# Substitutions in a minibinder against a putative gamma-glutamylcyclotransferase

The target was a putative gamma-glutamylcyclotransferase from Pseudomonadota.

Target sequence: MKIFVYGTLADKDAFGRCAGRPLRHEPVPARLHGFARVKLRGARYPTLRRAPGAQVPGMVMRINADMLVRLQAYESVRYRLMRVRLAAADGAHRALVFMGDAPTRILWAPDLRLMTLRSRSF

Starting binder sequence: NKEDEKESEKYTVKYFKKIIDYLEKNGGDKKLLKIFKKAEKLFSKLDKKSLKEVSKLLEEARKKIKDKNAKKLSLLLSLLYTAFFFFIEENQ

Here is the predicted structure of the unmutated complex.
């Protein structure tokens, strides 16, 4: 199974720690077209909003069911799985992505303080 | 792959049992309990028609729970839905 991560979990080691085991495959850089990476309302974490002409950089991770369940339990109930199609150097990828329930219109950018915090998000 | 499908099936069964047990022990909404019991039974059949109906039932349950302030129930449903969604993707 493939999952697209676009926030602070877009790092192999950080992802493995939150998902409860090391990744077996290298993450693949990818872009999600037609969306913008925005702040989730009332949180420091990102989500996605439909935005024609925009795109979101991120990483494709190969995961199993145990890792996915642990990631869902680690994150809030505010995120749900959606199907997406991604562009990468080796072609198109089909993947799942966690999308939050209350996207804002405020672009989200990584903050170095968030990258060092215990709390990480998709 | 078959290993990922079996694992996600196992988690889906586990969370069906947990959410039904939670509702029975905590005097949960009778309509919600009927939805989850029906979805569990249909899931066990594993045919495409039954699995499509499970998807509809879980989305219906999500709407009903979102209208109620039930943090534990919301968490259990999110875990169930995520396990089921993974299973559907591997079962293709």
């Amino acid at each position: 199974m493939k999952i697209f991560v676009y926030g602070t979990l877009a790092d192999k080691d950080a992802f493995g720690r939150c998902a409860g085991r090391p990744l077996r495959h290298e993450p693949v850089p990818a872009r999600l077209h037609g969306f913008a990476r925005v702040k989730l309302r009332g949180a420091r974490y990102p989500t996605l909003r439909r935005a024609p002409g925009a795109q979101v950089p991120g990483m494709v991770m190969r995961i199993n069911a145990d890792m996915l369940v642990r990631l869902q339990a680690y994150e809030s109930v505010r995120y749900r799985l959606m199907r997406v199609r991604l562009a990468a150097a080796d072609g198109a990828h089909r993947a799942l992505v966690f999308m939050g329930d209350a996207p804002t219109r405020i672009l989200w950018a990584p903050d170095l303080r968030l990258m060092t915090l215990r709390s990480r998000s998709f | 792959n078959k290993e990922d499908e079996k694992e996600s099936e196992k988690y889906t069964v586990k969370y069906f049992k947990k959410i039904i047990d939670y509702l029975e022990k905590n005097g949960g909404d009778k309509k919600l309990l009927k939805i989850f019991k029906k979805a569990e039974k249909l899931f066990s059949k594993l045919d495409k028609k039954s699995l499509k109906e499970v998807s509809k039932l879980l989305e219906e349950a999500r709407k009903k729970i979102k209208d109620k302030n039930a943090k534990k129930l919301s968490l259990l449903l999110s875990l169930l839905y995520t396990a089921f969604f993974f299973f559907i993707e591997e079962n293709q």

The structures and binding effects described here, however plausible, were computed rather than measured.

## Helix 4 and its neighbors

Step 1 introduced E59D and F85N, which were predicted to be detrimental to binding. Binder Glu59 had formed a salt bridge with target Arg80, which the shorter Asp59 did not keep. Phe85 had rested against target Leu81, Arg83 and Leu96, whereas the small, polar Asn85 only grazed Leu81. Either loss could have mattered. The starting design remained the parent sequence, the best so far and the basis for the next step.

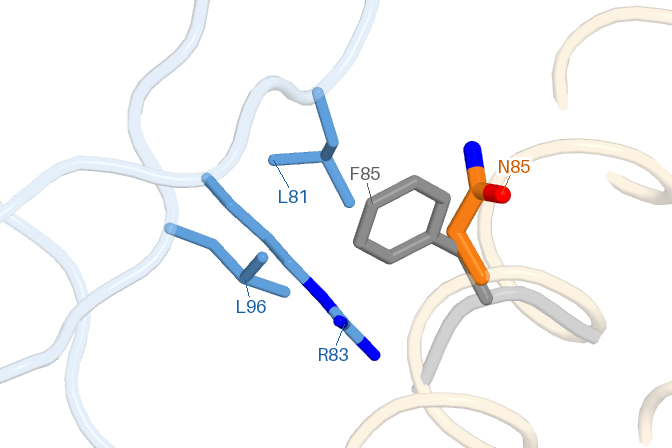
F85N beside target Leu81, Arg83 and Leu96, with the old side chain gray, the new one orange and target residues blue. Each close-up shows one of several predicted models, with close polar atoms joined by dashes; a bond that most other predictions lack is treated as absent in the text.

In step 2, with Y15E and L79F, modelled association was strongly disfavored relative to the parent sequence. Binder Tyr15 had covered target Val69, and Leu79 had lain against target Gln72 and Ala73. The variant could not be placed reliably, so a charge beside valine and crowding by the new ring were only possible explanations.

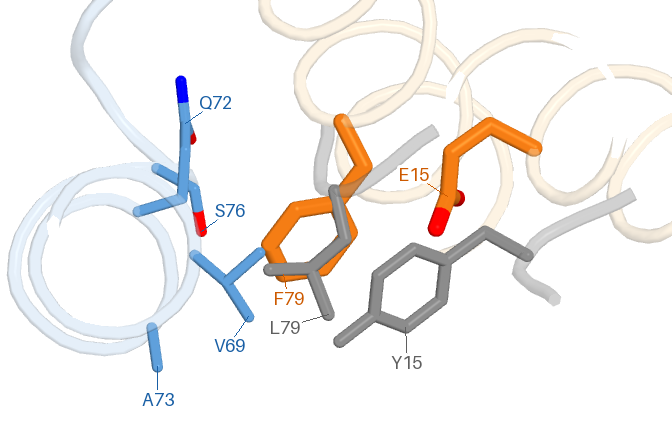
Y15E and L79F with target Val69, Gln72 and Ala73.

With T82A and F85I installed in step 3, the design was predicted to be a superior binder. Thr82 had touched target Leu68, Gln72 and Leu81 and hydrogen-bonded to Gln72; Ala82 kept only the packing against Gln72. Ile85 retained target Arg83 and Leu96 but released Leu81. These losses did not explain the gain, although smaller side chains may have let helix 4 settle more comfortably. Both substitutions were carried forward.

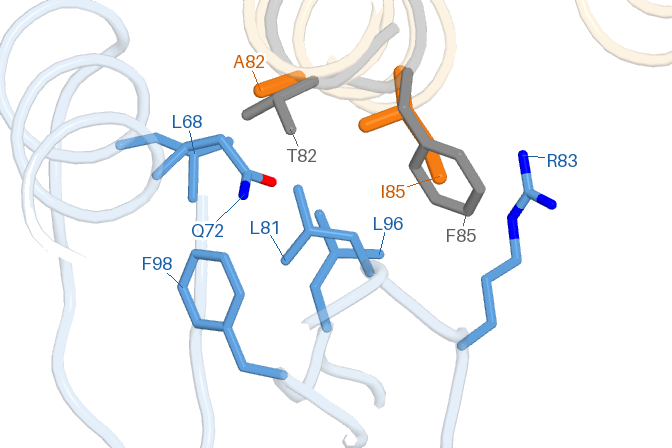
T82A and F85I among target Leu68, Gln72, Leu81, Arg83 and Leu96.

## Helices 1 and 4 along the target surface

Step 4, Y11N with S74N, was computed to be highly detrimental to binding. On helix 1, Tyr11 had hydrogen-bonded to target Asp66 and leaned on Asp66 and Val69, while Asn11 scarcely reached the target. Asn74 met target Val77 as serine had. The binder's Glu59 also lost its salt bridge, so the cost may have extended beyond helix 1.

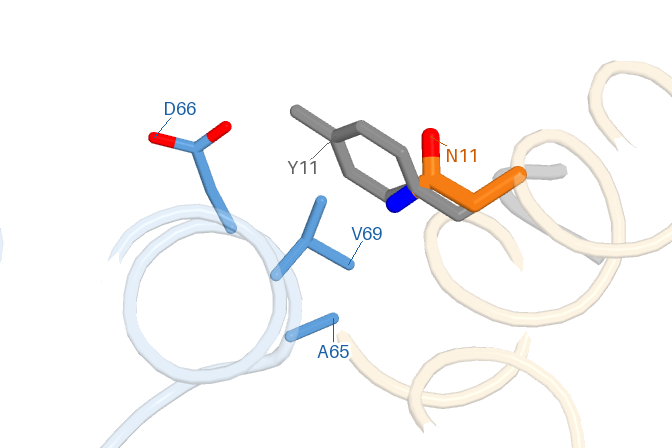
Y11N opposite target Ala65, Asp66 and Val69.

For the binder carrying L76R and F86I in step 5, predicted association fell far below that of the parent sequence. Leu76 had made no lasting target contact, but Phe86 had nestled among target Met1, Asn64, Ala65 and Leu68. No trustworthy complex emerged. Loss of the ring seemed the likelier cause, though Arg76 might have disturbed the binder itself.

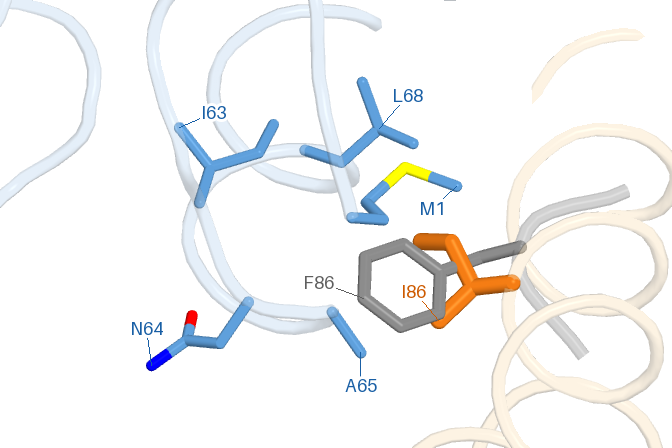
F86I with target Met1, Asn64, Ala65 and Leu68.

Step 6 installed A82F and A83Y, giving what was expected to be a far inferior binder. Ala82 had sat against target Gln72, and Ala83 had brushed target Val69. The binding arrangement became uncertain, plausibly because two aromatic rings could not fit where methyl groups had faced the target helix.

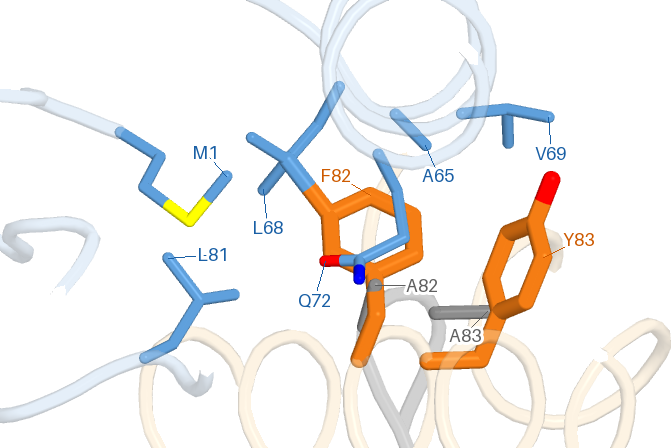
A82F and A83Y near target Leu68, Val69 and Gln72.

In step 7, Y11W and E90R were predicted to harm binding. Trp11 still touched target Asp66 but lacked tyrosine's hydrogen bond and its contact with target Val69. Binder Glu90 had hydrogen-bonded to the backbone of target Met1, which Arg90 hardly touched. A carboxylate can accept a bond from backbone nitrogen, and an arginine side chain cannot.

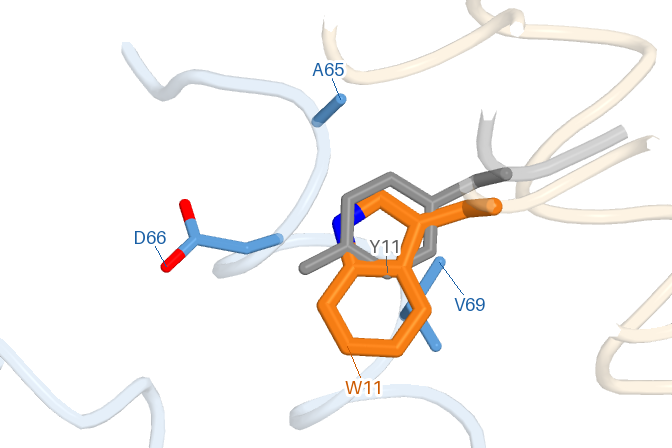
Y11W facing target Ala65, Asp66 and Val69.

With R62Q and I85W in step 8, computed association was heavily disfavored. Binder Arg62 had lain against target Arg80 despite their like charges, and Ile85 against target Arg83 and Leu96. Tryptophan may have been too bulky, but without a dependable structure the two effects remained unclear.

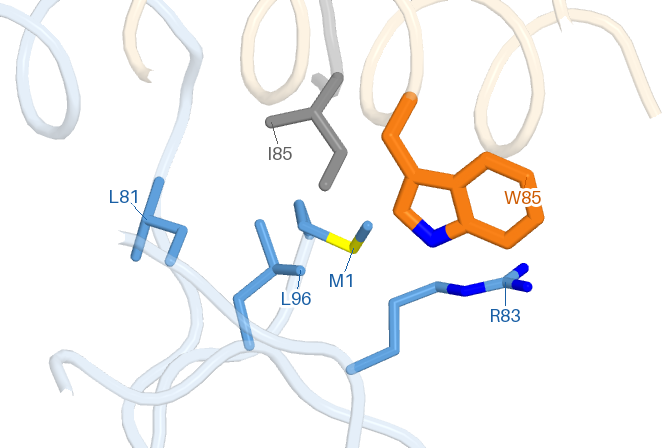
I85W alongside target Leu81, Arg83 and Leu96.

Step 9 installed S8A and E89A and yielded a roughly equivalent binder in the prediction. Ala8, like serine, only skimmed target Ala65. Ala89 kept contact with target Met1 but gave up the salt bridge to target Arg83, which gained a hydrogen bond from binder Gln92. That bridge therefore appeared dispensable or replaceable. The parent sequence was retained.

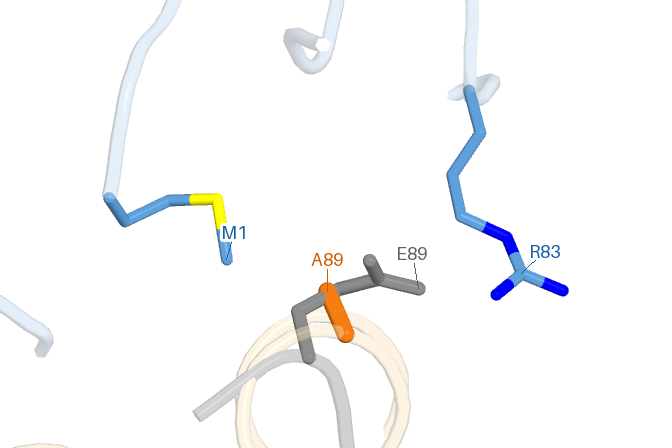
E89A next to target Met1 and Arg83.

For predicted binding, L79A and Y81L in step 10 were severely detrimental. Leu79 had spanned target Val69, Gln72 and Ala73, whereas Ala79 just reached Gln72. Binder position 81 also lost its faint contact with target Leu81. The missing nonpolar bulk at 79 probably mattered more.

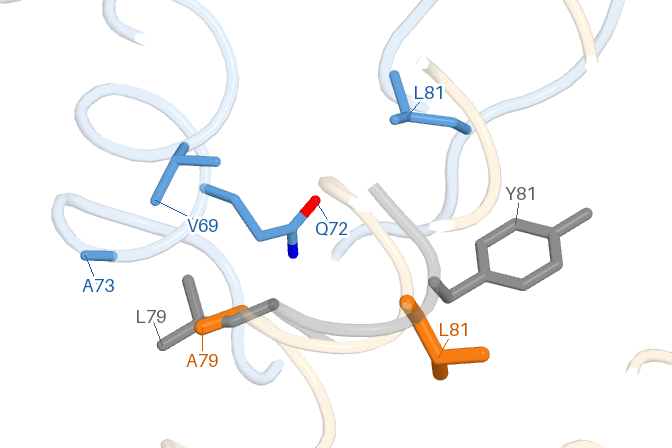
L79A and Y81L with target Val69, Gln72, Ala73 and Leu81.

For the binder carrying Y11L and E89V in step 11, modelled association was favored over the parent sequence. Leu11 traded tyrosine's contacts with target Asp66 and Val69 for packing against Ala65. Val89 kept target Met1 without bridging to Arg83, and binder Ala82 gained target Val69. Compact hydrophobic side chains may have suited the alanine and methionine they faced, though neither substitution was tested alone. Both entered the parent sequence.

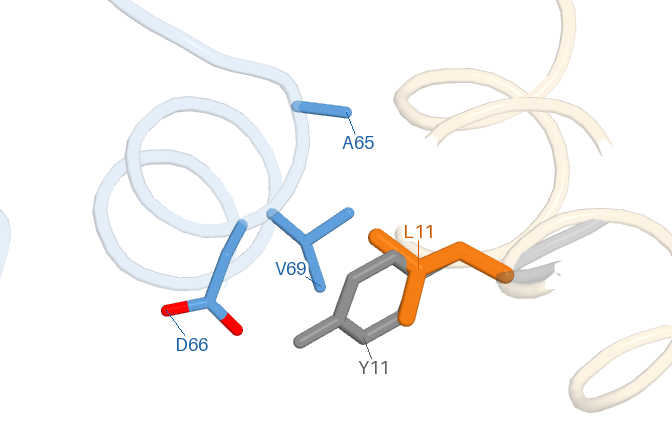
Y11L beside target Ala65, Asp66 and Val69.

With F86M and Q92W installed in step 12, the binder was predicted to be much inferior. Met86 reached the same target residues as phenylalanine, and the terminal Trp92 added packing against target Arg83 and Arg94, but binder Glu90 lost its hydrogen bond to target Met1. The contacts hardly accounted for so large a drop; a flexible chain may have filled the site less well than a flat ring.

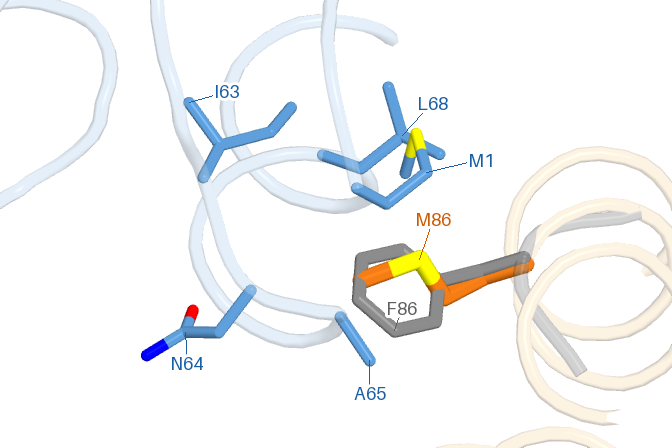
F86M among target Met1, Asn64, Ala65 and Leu68.

Step 13, L11R with S74M, was computed to be very damaging to binding. Arg11 kept target Ala65 and formed a salt bridge with Asp66, while Met74 stayed on target Val77. However, binder Glu7 left target Ala65 and binder Leu79 left target Gln72. The longer side chains may have shifted the helices at a cost the new bridge could not repay.

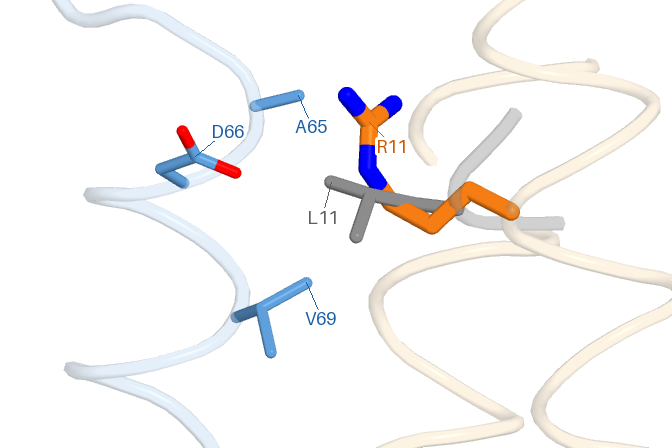
L11R opposite target Ala65, Asp66 and Val69.

## Around target Ala73 and Arg80

In step 14, with L75F and Y81E, predicted association was favored over the parent sequence. Leu75 had only brushed target Val77, whereas Phe75 lay against target Ala73. Glu81 replaced a marginal tyrosine contact with a salt bridge to target Arg80. Two underused positions thus gained chemically suitable partners, and either could have driven the gain. Both substitutions were kept.

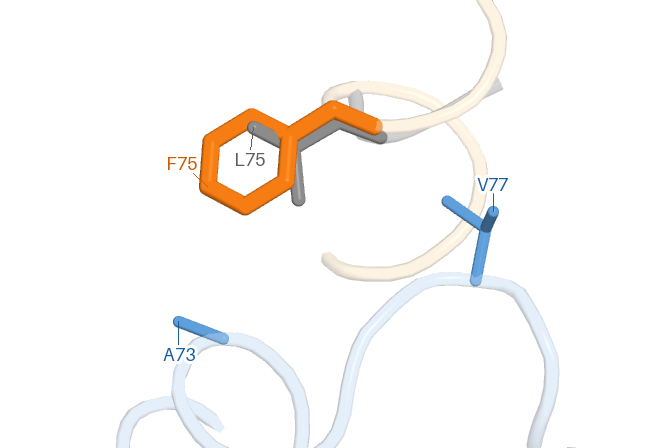
L75F with target Ala73 and Val77.

Step 15 installed R62K and L79M, and the model indicated a far poorer binder. Lys62 remained near the like charge of target Arg80 but no longer packed against it. Met79 kept leucine's partners, yet binder Glu81 lost its salt bridge and binder Ala82 lost target Val69. Even conservative exchanges apparently could unsettle neighboring contacts.

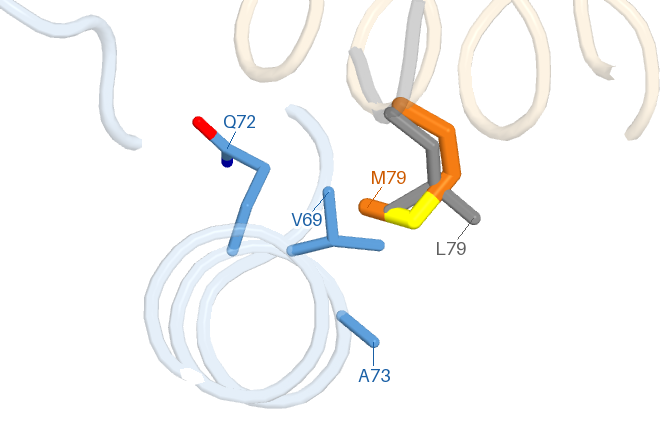
L79M beside target Val69, Gln72 and Ala73.

## The target helix and its flanks

For binding, L79A and F86Q in step 16 were predicted to be strongly detrimental. They removed the leucine lying across target Val69, Gln72 and Ala73 and put a polar amide where a ring had met target Met1 and Leu68. No reliable placement was found, consistent with the loss of two hydrophobic anchors.

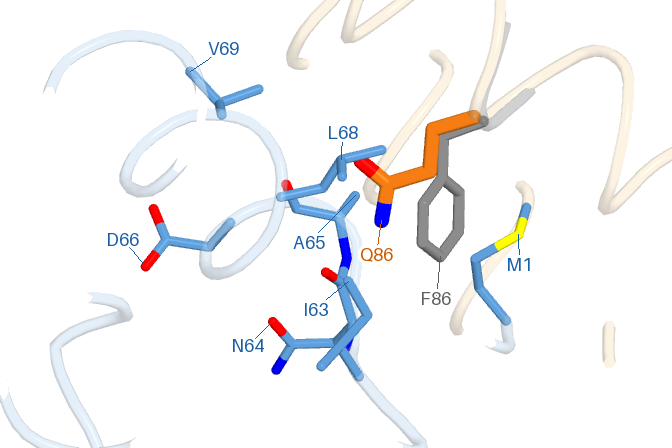
F86Q laid onto the earlier design's pose, with target Met1, Asn64, Ala65 and Leu68.

For the binder carrying E7I and E59A in step 17, computed association was sharply disfavored. Ile7 removed a negative charge near target Asp66, but only grazed target Ala65, where Glu7 had packed. Ala59 could not bridge to target Arg80. Those losses presumably outweighed any relief of repulsion.

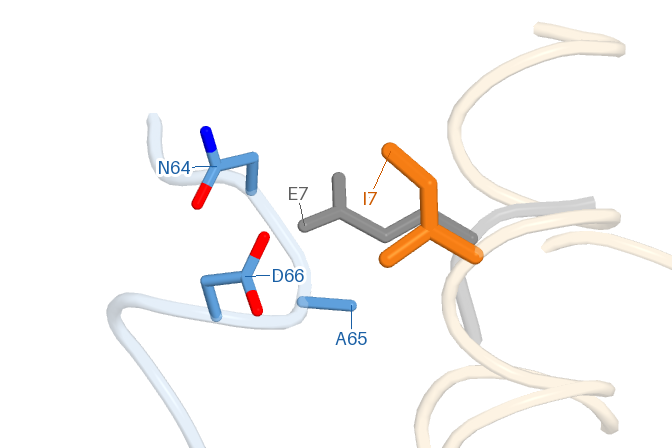
E7I near target Asn64, Ala65 and Asp66.

With R62K and F75K installed in step 18, the design was expected to bind less well. Lys75 touched target Ala73 and Val77 and hydrogen-bonded to the target backbone at Ala73 and Glu75. Lys62 made no stable contact, and binder Glu81 again lost its bridge to target Arg80. Since both R62K variants lost that bridge, Arg62 may have helped position the target arginine.

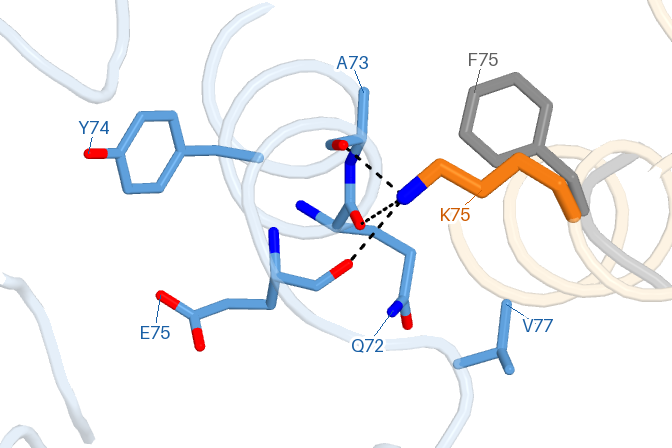
F75K alongside target Ala73, Glu75 and Val77.

Step 19, E5L with F86Y, was predicted to be about neutral for binding. Binder position 5 had no steady target partner in either form. Tyr86 preserved the ring's contacts and added a hydrogen bond to the backbone of target Ile63, while binder Glu7 slipped off target Ala65. The site appeared to tolerate a similar ring, but the parent sequence stayed unchanged.

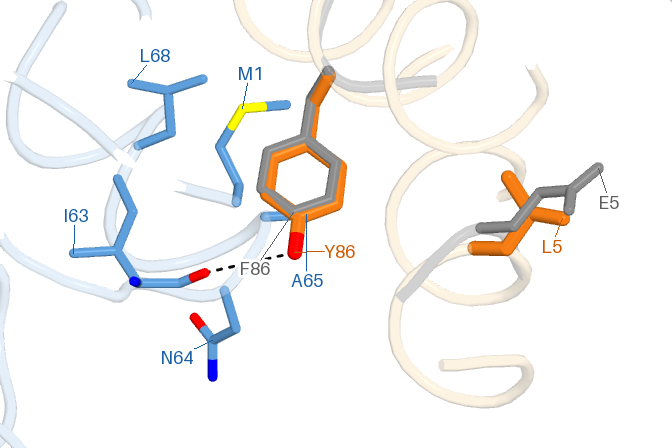
F86Y and E5L, with target Met1, Ile63, Asn64, Ala65 and Leu68.

## The whole interface

The best design came from step 14 and carried Y11L, L75F, Y81E, T82A, F85I and E89V. Its predicted binding was far better than that of the starting design, and its interface was modelled with confidence.

Final binder sequence: NKEDEKESEKLTVKYFKKIIDYLEKNGGDKKLLKIFKKAEKLFSKLDKKSLKEVSKLLEEARKKIKDKNAKKLSFLLSLLEAAFIFFIVENQ

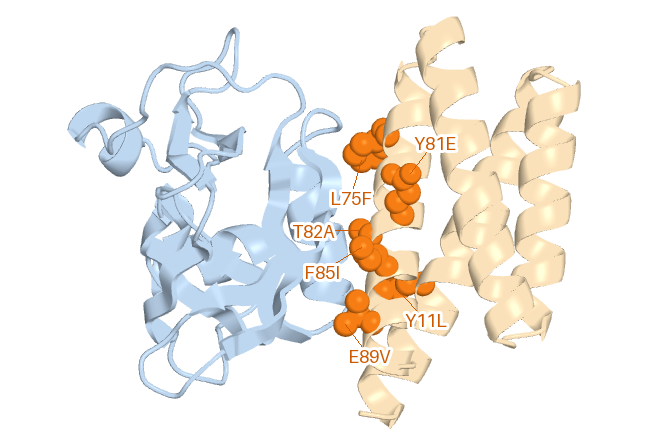
The final complex, with the target pale blue, the binder pale orange and side chains that differ from the start as orange spheres.

Because substitutions came in pairs, preferences at single positions remained inferences. The predictions favored a closely fitted hydrophobic face on helix 4: Leu79 across target Val69, Gln72 and Ala73, and phenylalanine or tyrosine at 86 among target Met1, Asn64, Ala65 and Leu68. Around these, they favored a small Ala82, a medium-sized Ile85 by target Leu81 and Leu96, Phe75 on target Ala73, Leu11 on target Ala65 and Val89 on target Met1. Binder Tyr15 and Glu7 were best left in place.

Among polar contacts, the predictions favored binder Glu59 and Glu81 bridging to target Arg80, with Arg62 alongside, and binder Glu90 at the backbone of target Met1. They disfavored designs with bulky rings at 82 and 83, tryptophan or asparagine at 85, a nonaromatic residue at 86, or any tested replacement of Leu79. Added salt bridges and hydrogen bonds brought no predicted gain when the surrounding packing was lost.